# Reading an Antibody Interface, One Mutation Pair at a Time

The target is a glutaredoxin family protein from an Actinomycetes bacterium.

Target sequence: MTSPISITFYGRAGCHLCDETRARLESLVGNPFEFDIVEVDIESNDDLHKRYLERIPILEHGGVVLSELGATKDQLVKLMAGVASIARDDNGD

Starting antibody Fv, heavy and light chains: VH: QVQLQQWGAGLLKPSETLSLTCAVYGGSFSLYISSWIRQPPGKGLEWIGEIKQRGITNYNPSLKSRVTISVDTSKNQFSLKLSSVTAADTAVYYCARRGVNSGLYDLDNWGQGTLVTVSS VL: DVVMTQSPLSLPVTPGEPASISCRSSQSVLSRSGPNYLDWYLQKPGQSPQLLIYLASYRDSGVPDRFSGSGSGTDFTLKISRVEAEDVGVYYCMQSLYKPYTFGQGTKVEIK

In silico complex, binder last:
């Protein structure tokens, strides 16, 4: 069995755009997307803070940035569906 | 928007190696997979294989011993080699790329196809 | 290999009529990540295949909303609510959960 599809969410406390995007993302997890969402607080790491502060919230998969500065629910659906279509489950091979 | 252009020799003799190249223009893909698919004249579609962004390949087991898919990332190109061809390999060969980009336009883009004929 | 079976294989239609194409897989294509890995393509005469629907029900960009996909597991349907002349060609379903990825036989839609 392959690992679940994982998306990393970068944000921080006090970020309104992060709060809005997180709420939208959470509404999509489990129906139908069984994604693993990994939250990362950019304030936990000086390098992350320096690189990402003006770009959060950031969504990332496999080391690749997919979205910056938030997304609407419709954009998140298309993004998650697109990632699912590329990061398919492999059961043979 | 995104355009795939493909090229390579269209007429081969038995036992030769089919070699096709596909170049991807337009669009900036965050994530993508590159694939080759073929269609014998008047028939359905057969998946040949794919190469993932990090170079991992997956091939149709029916062709696996004869297939190599490779990339040249500096030119945004990927290629197909199919060794030891026979008349059964006569088909239109398509390259395709599936990717997520910032515009969220077309998920899937195909080349125009290359007819490869293997003479008897 | 997962066998994809389409019905019908030939579908003559009158413009303005609805059309419906069935695709059945020999194994479930519902993934543990949630989506069904079932795509629909249209190959218009003389052209490359074009993606219409991915993950059973999502339309690709620029695909008219008269195209809709539904189903789960082993049974899937593509519907065209009102066929237009530009919709003629061969429709293929494809599964992309199990390797090798496999296509249905095709359904030829033509104006009668």
């Amino acid at each position: 069995m392959t690992s679940p599809i994982s998306i990393t969410f970068y944000g921080r406390a006090g970020c309104h755009l992060c709060d809005e995007t997180r709420a939208r993302l959470e509404s999509l997890v489990g129906n139908p997307f069984e994604f693993d969402i990994v939250e990362v607080d950019i304030e936990s790491n000086d390098d992350l803070h320096k690189r990402y502060l003006e770009r959060i919230p950031i969504l990332e998969h496999g080391g690749v940035v997919l979205s910056e500065l938030g997304a609407t629910k419709d954009q998140l659906v298309k993004l998650m569906a697109g990632v699912a279509s590329i990061a398919r489950d492999d059961n043979g091979d | 928007q995104v355009q795939l252009q493909q090229w390579g020799a269209g007429l081969l003799k038995p036992s030769e190696t089919l070699s096709l190249t596909c170049a991807v223009y337009g669009g900036s893909f965050s994530l993508y997979i590159s694939s080759w698919i073929r269609q014998p004249p008047g028939k359905g579609l057969e998946w040949i294989g794919e190469i993932k962004q990090r170079g991992i390949t997956n091939y149709n087991p029916s062709l696996k011993s004869r297939v190599t898919i490779s990339v040249d990332t500096s030119k945004n190109q990927f290629s197909l080699k199919l060794s030891s061809v026979t008349a059964a390999d006569t088909a239109v060969y398509y390259c395709a790329r599936r990717g997520v980009n910032s515009g969220l336009y077309d998920l899937d883009n195909w080349g125009q196809g290359t007819l490869v004929t293997v003479s008897s | 290999d997962v066998v994809m079976t389409q019905s019908p294989l030939s579908l003559p239609v009158t413009p303005g009529e609805p059309a419906s194409i069935s695709c059945r897989s020999s194994q479930s294509v519902l993934s543990r990540s949630g989506p069904n890995y079932l795509d629909w393509y249209l190959q218009k005469p003389g052209q490359s295949p074009q993606l219409l629907i991915y993950l059973a029900s999502y339309r690709d960009s620029g695909v008219p909303d008269r195209f809709s996909g539904s189903g789960s597991g082993t049974d899937f349907t593509l519907k065209i609510s009102r066929v237009e002349a530009e919709d003629v060609g061969v429709y293929y379903c494809m599964q992309s959960l199990y390797k090798p990825y496999t296509f249905g036989q095709g359904t030829k839609v033509e104006i009668k």

All structures and effects here are computed by a prediction model, and no experiment has confirmed any of them. Residues are numbered sequentially along each chain.

## 1. Heavy Q53S + light S31D

Problem: Heavy Q53 sits in CDR-H2 and light S31 in CDR-L1. What happens when the first becomes a smaller serine and the second an acidic aspartate?

Solution: Predicted binding is stronger, so this mutant becomes the parent and both mutations carry forward. Neither old side chain holds a steady target contact; heavy S53 only grazes target I86, and light D31 still holds nothing. The clearer changes are nearby: heavy R54 gains a salt bridge with target D90, and heavy I56 packs against D90. That new charge pair may contribute, but the mutated residues' own contacts don't explain the gain.

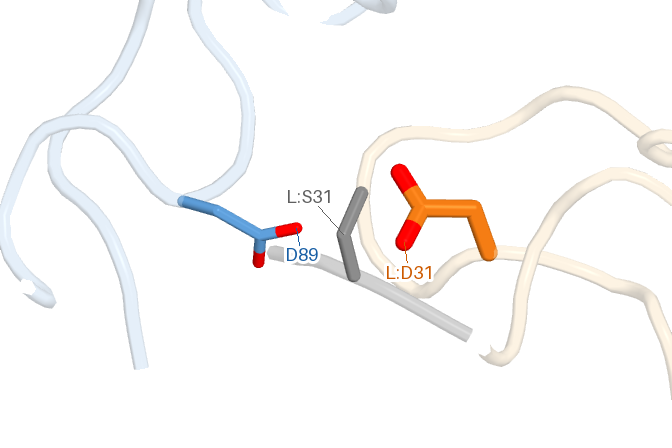
Close-up of light S31D with target D89; the old side chain is gray, the new one orange and the target blue. Throughout, dashed lines are the polar contacts of just the one model drawn; some don't hold up in repeat predictions, and the text doesn't count them.

## 2. Heavy L31K + heavy Y105S

Problem: Heavy L31 is in CDR-H1 and heavy Y105 in CDR-H3. Can a charged lysine and a small serine replace them?

Solution: The pair is expected to reduce affinity, and the parent stays. L31 had rested on target V64 and I86, but K31 finds no steady partner. Y105 had covered target K78 and L79, while S105 only brushes S85. The pose shifts, and light D31 gains a salt bridge with target R88 that doesn't make up the difference. Probably a charged lysine suits the apolar V64 and I86 poorly.

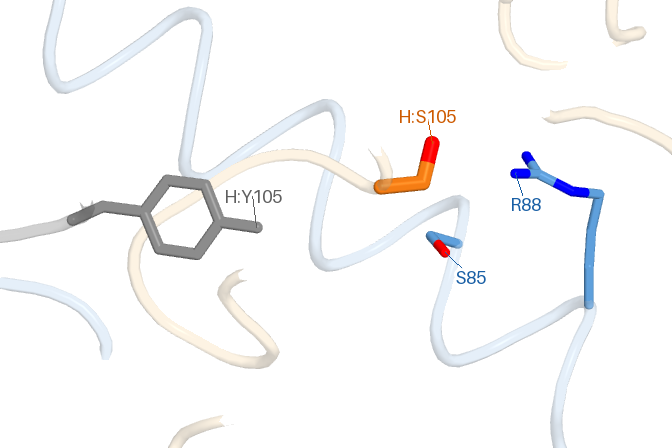
Close-up of heavy Y105S with target S85 and R88, the old binder laid onto the new pose.

## 3. Heavy Y105G + light L97Q

Problem: Now heavy Y105 loses its side chain altogether, while light L97, in CDR-L3, becomes a polar glutamine. Which way does this tip the design?

Solution: Neither way: predicted binding is about unchanged, and the parent stays. G105 gives up the packing on target K78 and L79. Light Q97, where leucine hardly met target R88, now hydrogen-bonds to it through both backbone and side chain. Light Y37 and Y101 lose their own hydrogen bonds to R88, however. The polar gains and the losses may simply offset each other.

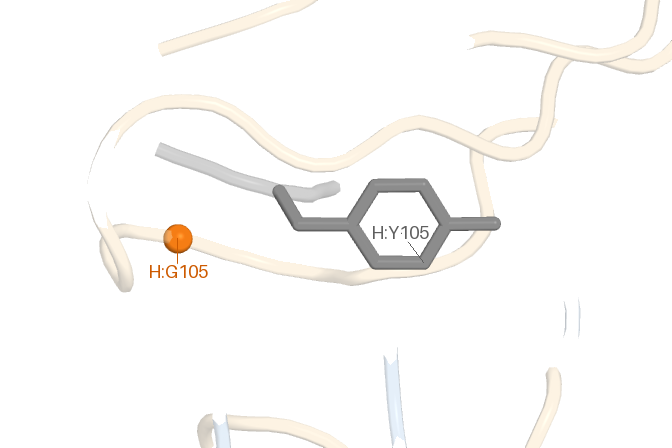
Close-up of heavy Y105G, the old binder laid onto the new pose, with no target residue close enough to be drawn.

## 4. Heavy L31G + light P35G

Problem: Light P35 lies in CDR-L1. What if it and heavy L31 both shrink to glycine?

Solution: Predicted binding is much weaker, and the parent is kept. L31 loses target V64 and I86; P35 loses target P32 and F33. Neither glycine makes a steady contact. The likely reason is that glycine has no side chain with which to cover these apolar residues, though the pair can't show which loss matters more.

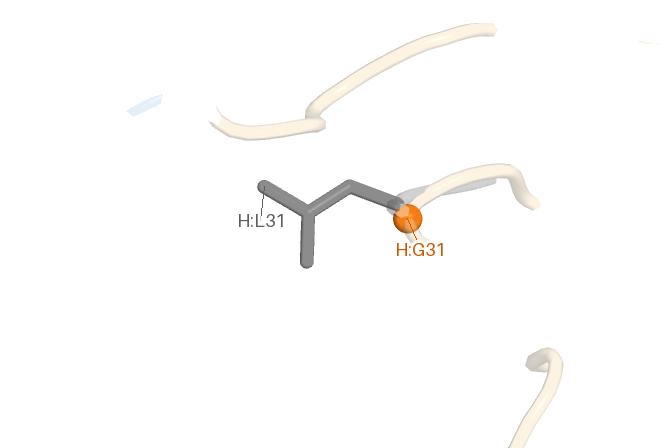
Close-up of heavy L31G, the old binder laid onto the new pose, with no target residue close enough to be drawn.

## 5. Heavy L31Y + light P35F

Problem: If glycine is one extreme, what do large aromatic rings do at the same two positions?

Solution: This mutant is expected to hurt binding, so the parent remains. Yet the new residues are far from idle. Heavy Y31 packs against target H61, V83, I86, A87 and D90 and hydrogen-bonds to D90, while light F35 packs against target F33, F35 and A84. The pose shifts, however, and heavy K52 loses its hydrogen bond to the backbone of target I86. The added bulk may disturb the surrounding fit; the new contacts alone would not suggest a loss.

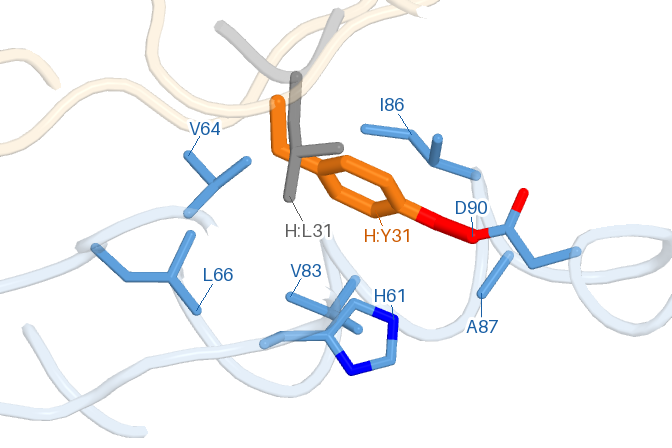
Close-up of heavy L31Y with target H61, V64, L66, V83, I86, A87 and D90.

## 6. Heavy V100Q + heavy Y105L

Problem: Both residues are in CDR-H3. How does the loop fare with a polar glutamine at 100 and an aliphatic leucine at 105?

Solution: Predicted binding is weaker, and the parent holds. V100 had only light contact with target L66 and L79, and Q100 has none that lasts. L105 moves from target K78 and L79 to A81 and G82 as the pose shifts. Polar glutamine is perhaps a poorer match for the apolar L66 and L79, but the two mutations aren't separated.

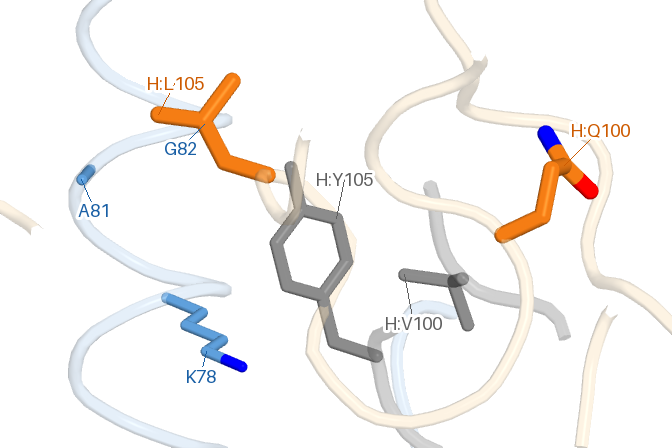
Close-up of heavy Y105L and heavy V100Q with target K78, A81 and G82, the old binder laid onto the new pose.

## 7. Heavy R98L + light Y101Q

Problem: Heavy R98 is in CDR-H3 and light Y101 in CDR-L3. Can leucine and glutamine stand in for them?

Solution: The change is expected to reduce affinity, leaving the parent in place. R98 had a hydrogen bond to target S85 and Y101 one to target R88; both vanish, and neither new residue makes a steady contact. Heavy N101 picks up a hydrogen bond to S85, without rescuing the mutant. Part of the cost may be that leucine's side chain cannot hydrogen-bond at all.

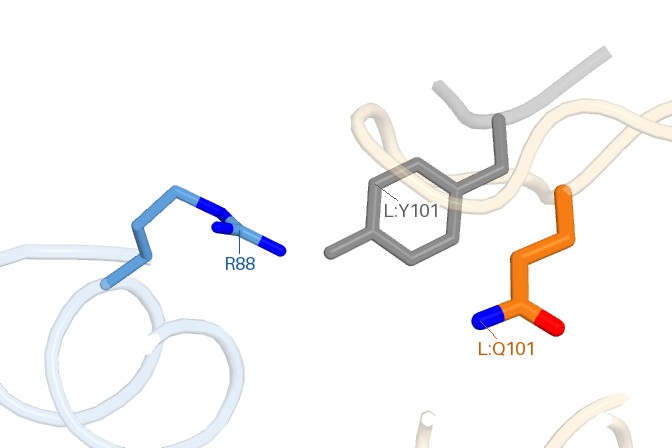
Close-up of light Y101Q with target R88.

## 8. Light L55R + light S96G

Problem: Light L55 belongs to CDR-L2, light S96 to CDR-L3. What follows from a long charged residue at one and glycine at the other?

Solution: Predicted binding is far weaker, and the parent stays. L55 had packed against target F33 and A81, and the backbone of S96 had hydrogen-bonded to target R88. The model cannot place either new residue reliably, so the mutant's contacts can't be read. Putting a charge where leucine met apolar residues is a plausible cause, but S96G may share the blame.

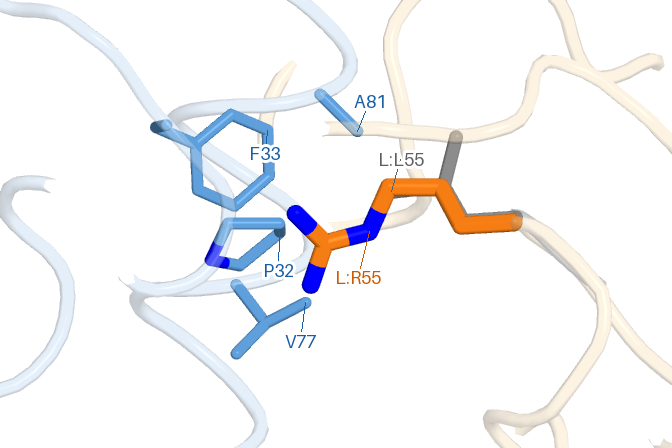
Close-up of light L55R with target P32, F33, V77 and A81, the mutant laid onto the parent's pose.

## 9. Heavy K52F + light S96Q

Problem: Heavy K52 is a positively charged CDR-H2 residue. Can an aromatic ring replace it while light S96 becomes glutamine?

Solution: Predicted binding is weaker, so neither mutation is kept. K52 had hydrogen-bonded to the backbone of target I86 and R88; F52 instead packs on I86 and D89. Light Q96 keeps the backbone hydrogen bond to R88 that S96 had. The loss may therefore lie more with K52F, since phenylalanine brings neither a positive charge nor a polar group to this acidic neighborhood.

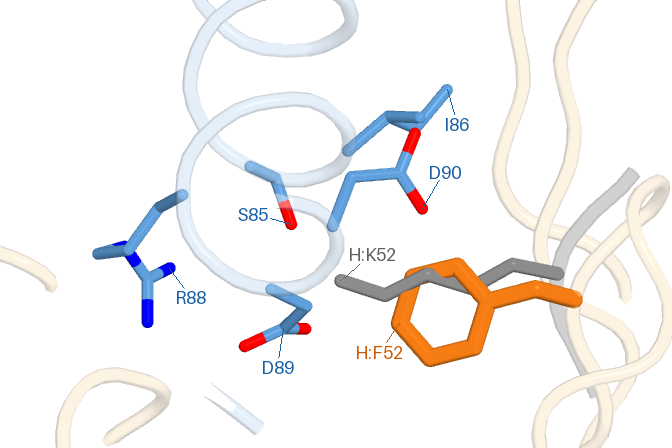
Close-up of heavy K52F with target S85, I86, R88, D89 and D90.

## 10. Heavy I33M + light S33M

Problem: Two residues share a number here: heavy I33 in CDR-H1 and light S33 in CDR-L1. What does methionine do at both?

Solution: Very little: predicted affinity is about level, and the parent stays. Heavy M33 keeps target I86 and adds S85. Light M33 keeps the backbone-to-backbone hydrogen bond with target E34 but no longer packs on it. Elsewhere, light Y37 and Y101 lose hydrogen bonds to target R88. Extra apolar contact may be balancing lost polar contact.

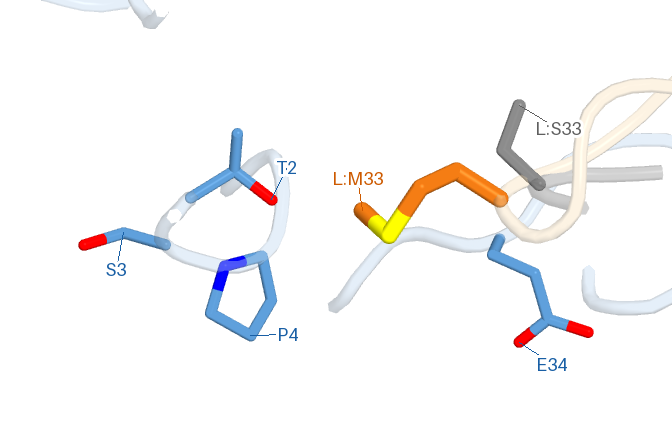
Close-up of light S33M with target T2, S3, P4 and E34.

## 11. Heavy Y32F + light L97V

Problem: Heavy Y32, in CDR-H1, loses only its hydroxyl, and light L97 is trimmed to valine. Do such small changes register?

Solution: They do. Predicted binding is stronger, and the mutant becomes the parent with both mutations aboard. Their own contacts hardly change: heavy F32 still grazes target I86, and light V97 still grazes R88. Light D31 gains a salt bridge with R88, while light Y37 and Y101 lose hydrogen bonds to it. The charge pair may help, but it also appears in the weaker mutants of trials 2 and 6, so the contacts leave the gain largely unexplained.

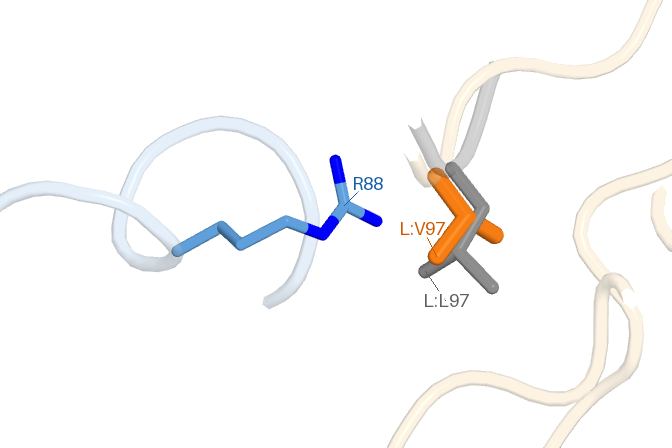
Close-up of light L97V with target R88.

## 12. Heavy Y105I + light Y58W

Problem: Heavy Y105 becomes an aliphatic isoleucine, and light Y58, in CDR-L2, a larger aromatic. Does either swap matter?

Solution: Together they leave predicted binding about where it was, and the parent stays. I105 retains target K78 and L79 but drops G82. Light W58 retains target V77 and adds D74. Both replacements can still offer apolar surface, which may be why the pair is tolerated.

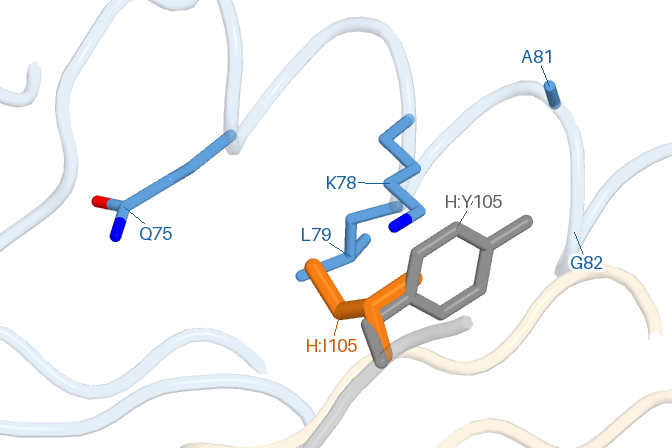
Close-up of heavy Y105I with target Q75, K78, L79, A81 and G82.

## 13. Heavy K52S + heavy Y105V

Problem: Heavy K52 now becomes a short, neutral serine, and heavy Y105 a valine. What is the effect?

Solution: The pair is expected to hurt binding, and the parent remains. K52 had a salt bridge with target D89 and hydrogen bonds to the backbone of S85 and I86; S52 has just a hydrogen bond to D90. V105 keeps K78 and L79 but loses G82, as isoleucine did. The missing positive charge at 52 is the likelier reason, though Y105V isn't cleared.

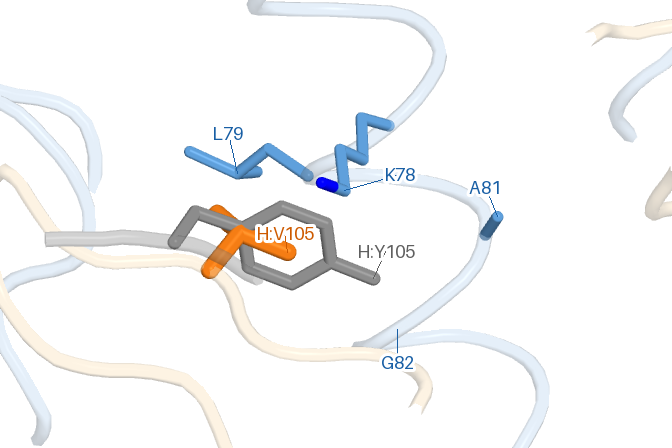
Close-up of heavy Y105V with target K78, L79, A81 and G82.

## 14. Light P35A + light V97Q

Problem: Light P35 is trimmed to alanine, and light V97 becomes glutamine. Can the second offset the first?

Solution: No. Predicted binding is far weaker, and the parent is unchanged. A35 merely grazes target P32 and loses F33. Q97 does gain hydrogen bonds to target R88 through backbone and side chain, but the pose shifts and light D31 loses its salt bridge with R88. Alanine is probably too small to replace proline's apolar surface.

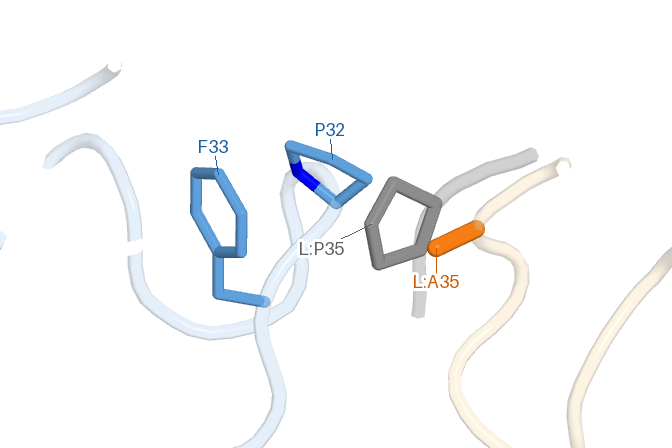
Close-up of light P35A with target P32 and F33.

## 15. Heavy R98W + light G34A

Problem: Heavy R98 gives way to a large aromatic, and light G34, in CDR-L1, gains a methyl group. Is that a good trade?

Solution: By prediction, yes: the mutant is expected to enhance affinity and becomes the parent, with both mutations carried forward. R98 had only grazed target S85. W98 packs against target L79 and G82 and hydrogen-bonds to the backbone of K78. Light A34 makes no steady contact. Tryptophan's broad aromatic surface is the likelier source of the gain, but G34A was never tested apart.

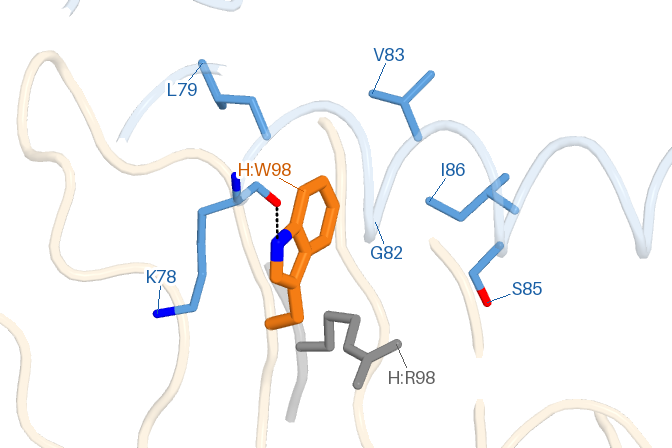
Close-up of heavy R98W with target K78, L79, G82, V83, S85 and I86.

## 16. Light P35A + light Y58R

Problem: Light Y58 becomes arginine, within reach of acidic target residues, while P35 again becomes alanine. Does the new charge pay?

Solution: Predicted binding is much weaker, and the parent stays. R58 does form a salt bridge with target D74 and still packs on V77. A35 keeps P32 but loses F33, and heavy W98 loses both its hydrogen bond to the K78 backbone and its packing on L79. The smaller alanine may again leave F33 uncovered, and one new salt bridge doesn't compensate.

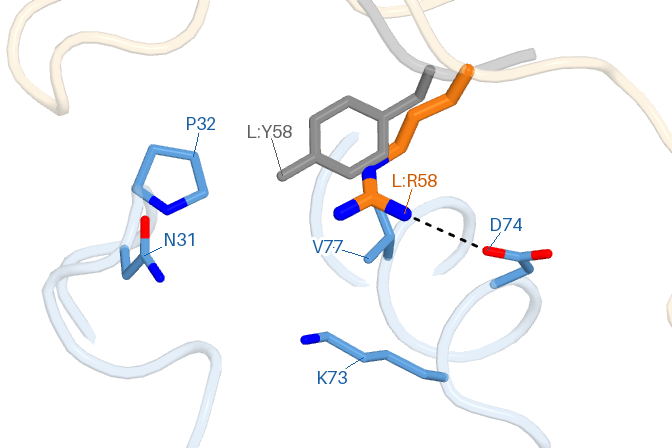
Close-up of light Y58R with target N31, P32, K73, D74 and V77.

## 17. Light Y58R + light V97L

Problem: With P35 left intact, how does Y58R do beside a leucine at light 97?

Solution: It is again expected to hurt, and badly; the parent holds. R58 repeats the salt bridge with target D74 and the packing on V77, but it also lies near the like-charged K73. L97 packs on target R88 more firmly than valine did. Heavy W98 loses its hydrogen bond to the K78 backbone. Repulsion from K73 may be part of the cost, though V97L could contribute too.

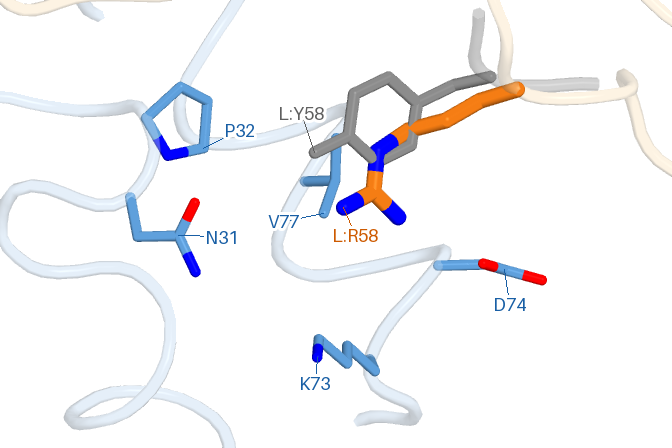
Close-up of light Y58R with target N31, P32, K73, D74 and V77.

## 18. Light P35A + light V97L

Problem: What if the two partners of Y58R are combined without it?

Solution: Predicted binding is far weaker once more, and the parent stays. A35 holds target P32 but not F33, while L97 only grazes R88, much like valine. Heavy D108 loses its salt bridge with target K78. Lost apolar cover at light 35 fits this result as it fits the earlier ones, but V97L remains a possible accomplice.

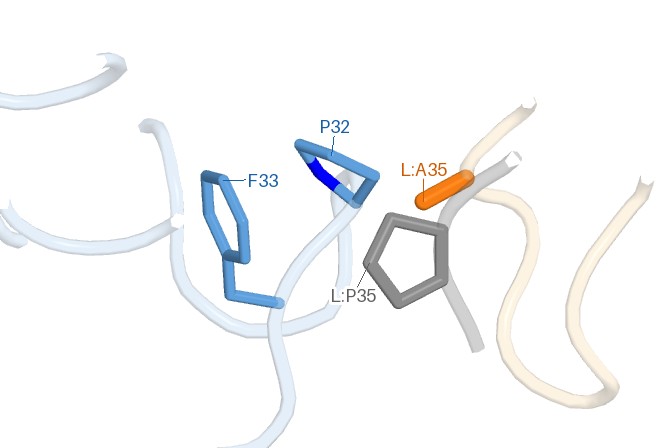
Close-up of light P35A with target P32 and F33.

## The final design

The overall best is the mutant from trial 15, carrying heavy Y32F + Q53S + R98W and light S31D + G34A + L97V. Its predicted binding is far stronger than the starting design's.

Final sequence: VH: QVQLQQWGAGLLKPSETLSLTCAVYGGSFSLFISSWIRQPPGKGLEWIGEIKSRGITNYNPSLKSRVTISVDTSKNQFSLKLSSVTAADTAVYYCARWGVNSGLYDLDNWGQGTLVTVSS VL: DVVMTQSPLSLPVTPGEPASISCRSSQSVLDRSAPNYLDWYLQKPGQSPQLLIYLASYRDSGVPDRFSGSGSGTDFTLKISRVEAEDVGVYYCMQSVYKPYTFGQGTKVEIK

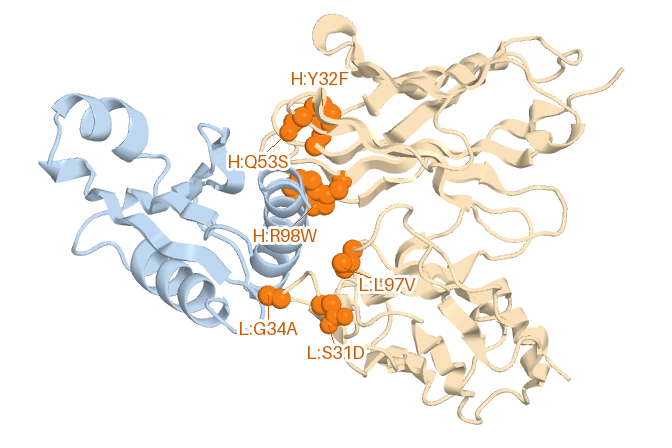
The whole final complex, with the target pale blue, the binder pale orange, and the side chains that differ from the start shown as orange spheres.

## What this target wants from a binder

The predictions favor compact apolar side chains at two anchors. Light P35 covers target P32 and F33, and every mutant with glycine, alanine or phenylalanine there is weaker. Heavy L31 meets target I86, and lysine, glycine and tyrosine all come with losses. Both were always changed alongside something else, so their individual shares are uncertain. Light L55, against target F33 and A81, also appears to want an apolar residue.

At heavy 98, a large aromatic that reaches target K78, L79 and G82 looks best. Light 58 accepts tyrosine or tryptophan over target V77; arginine appears only in much weaker mutants, despite its salt bridge with D74.

Charge should match the target's own. Heavy K52 and R54 face the acidic D89 and D90, and replacing K52 with phenylalanine or serine accompanies weaker predictions. Heavy D108 and light D60 pair with target K78.

Heavy Y105 is more forgiving: glycine and isoleucine hold level in their pairs, while the weaker serine, leucine and valine mutants each carry another suspect mutation.

What to avoid, then, is shrinking or overfilling the apolar anchors, placing charge on them, or counting on one new polar contact to repay lost packing.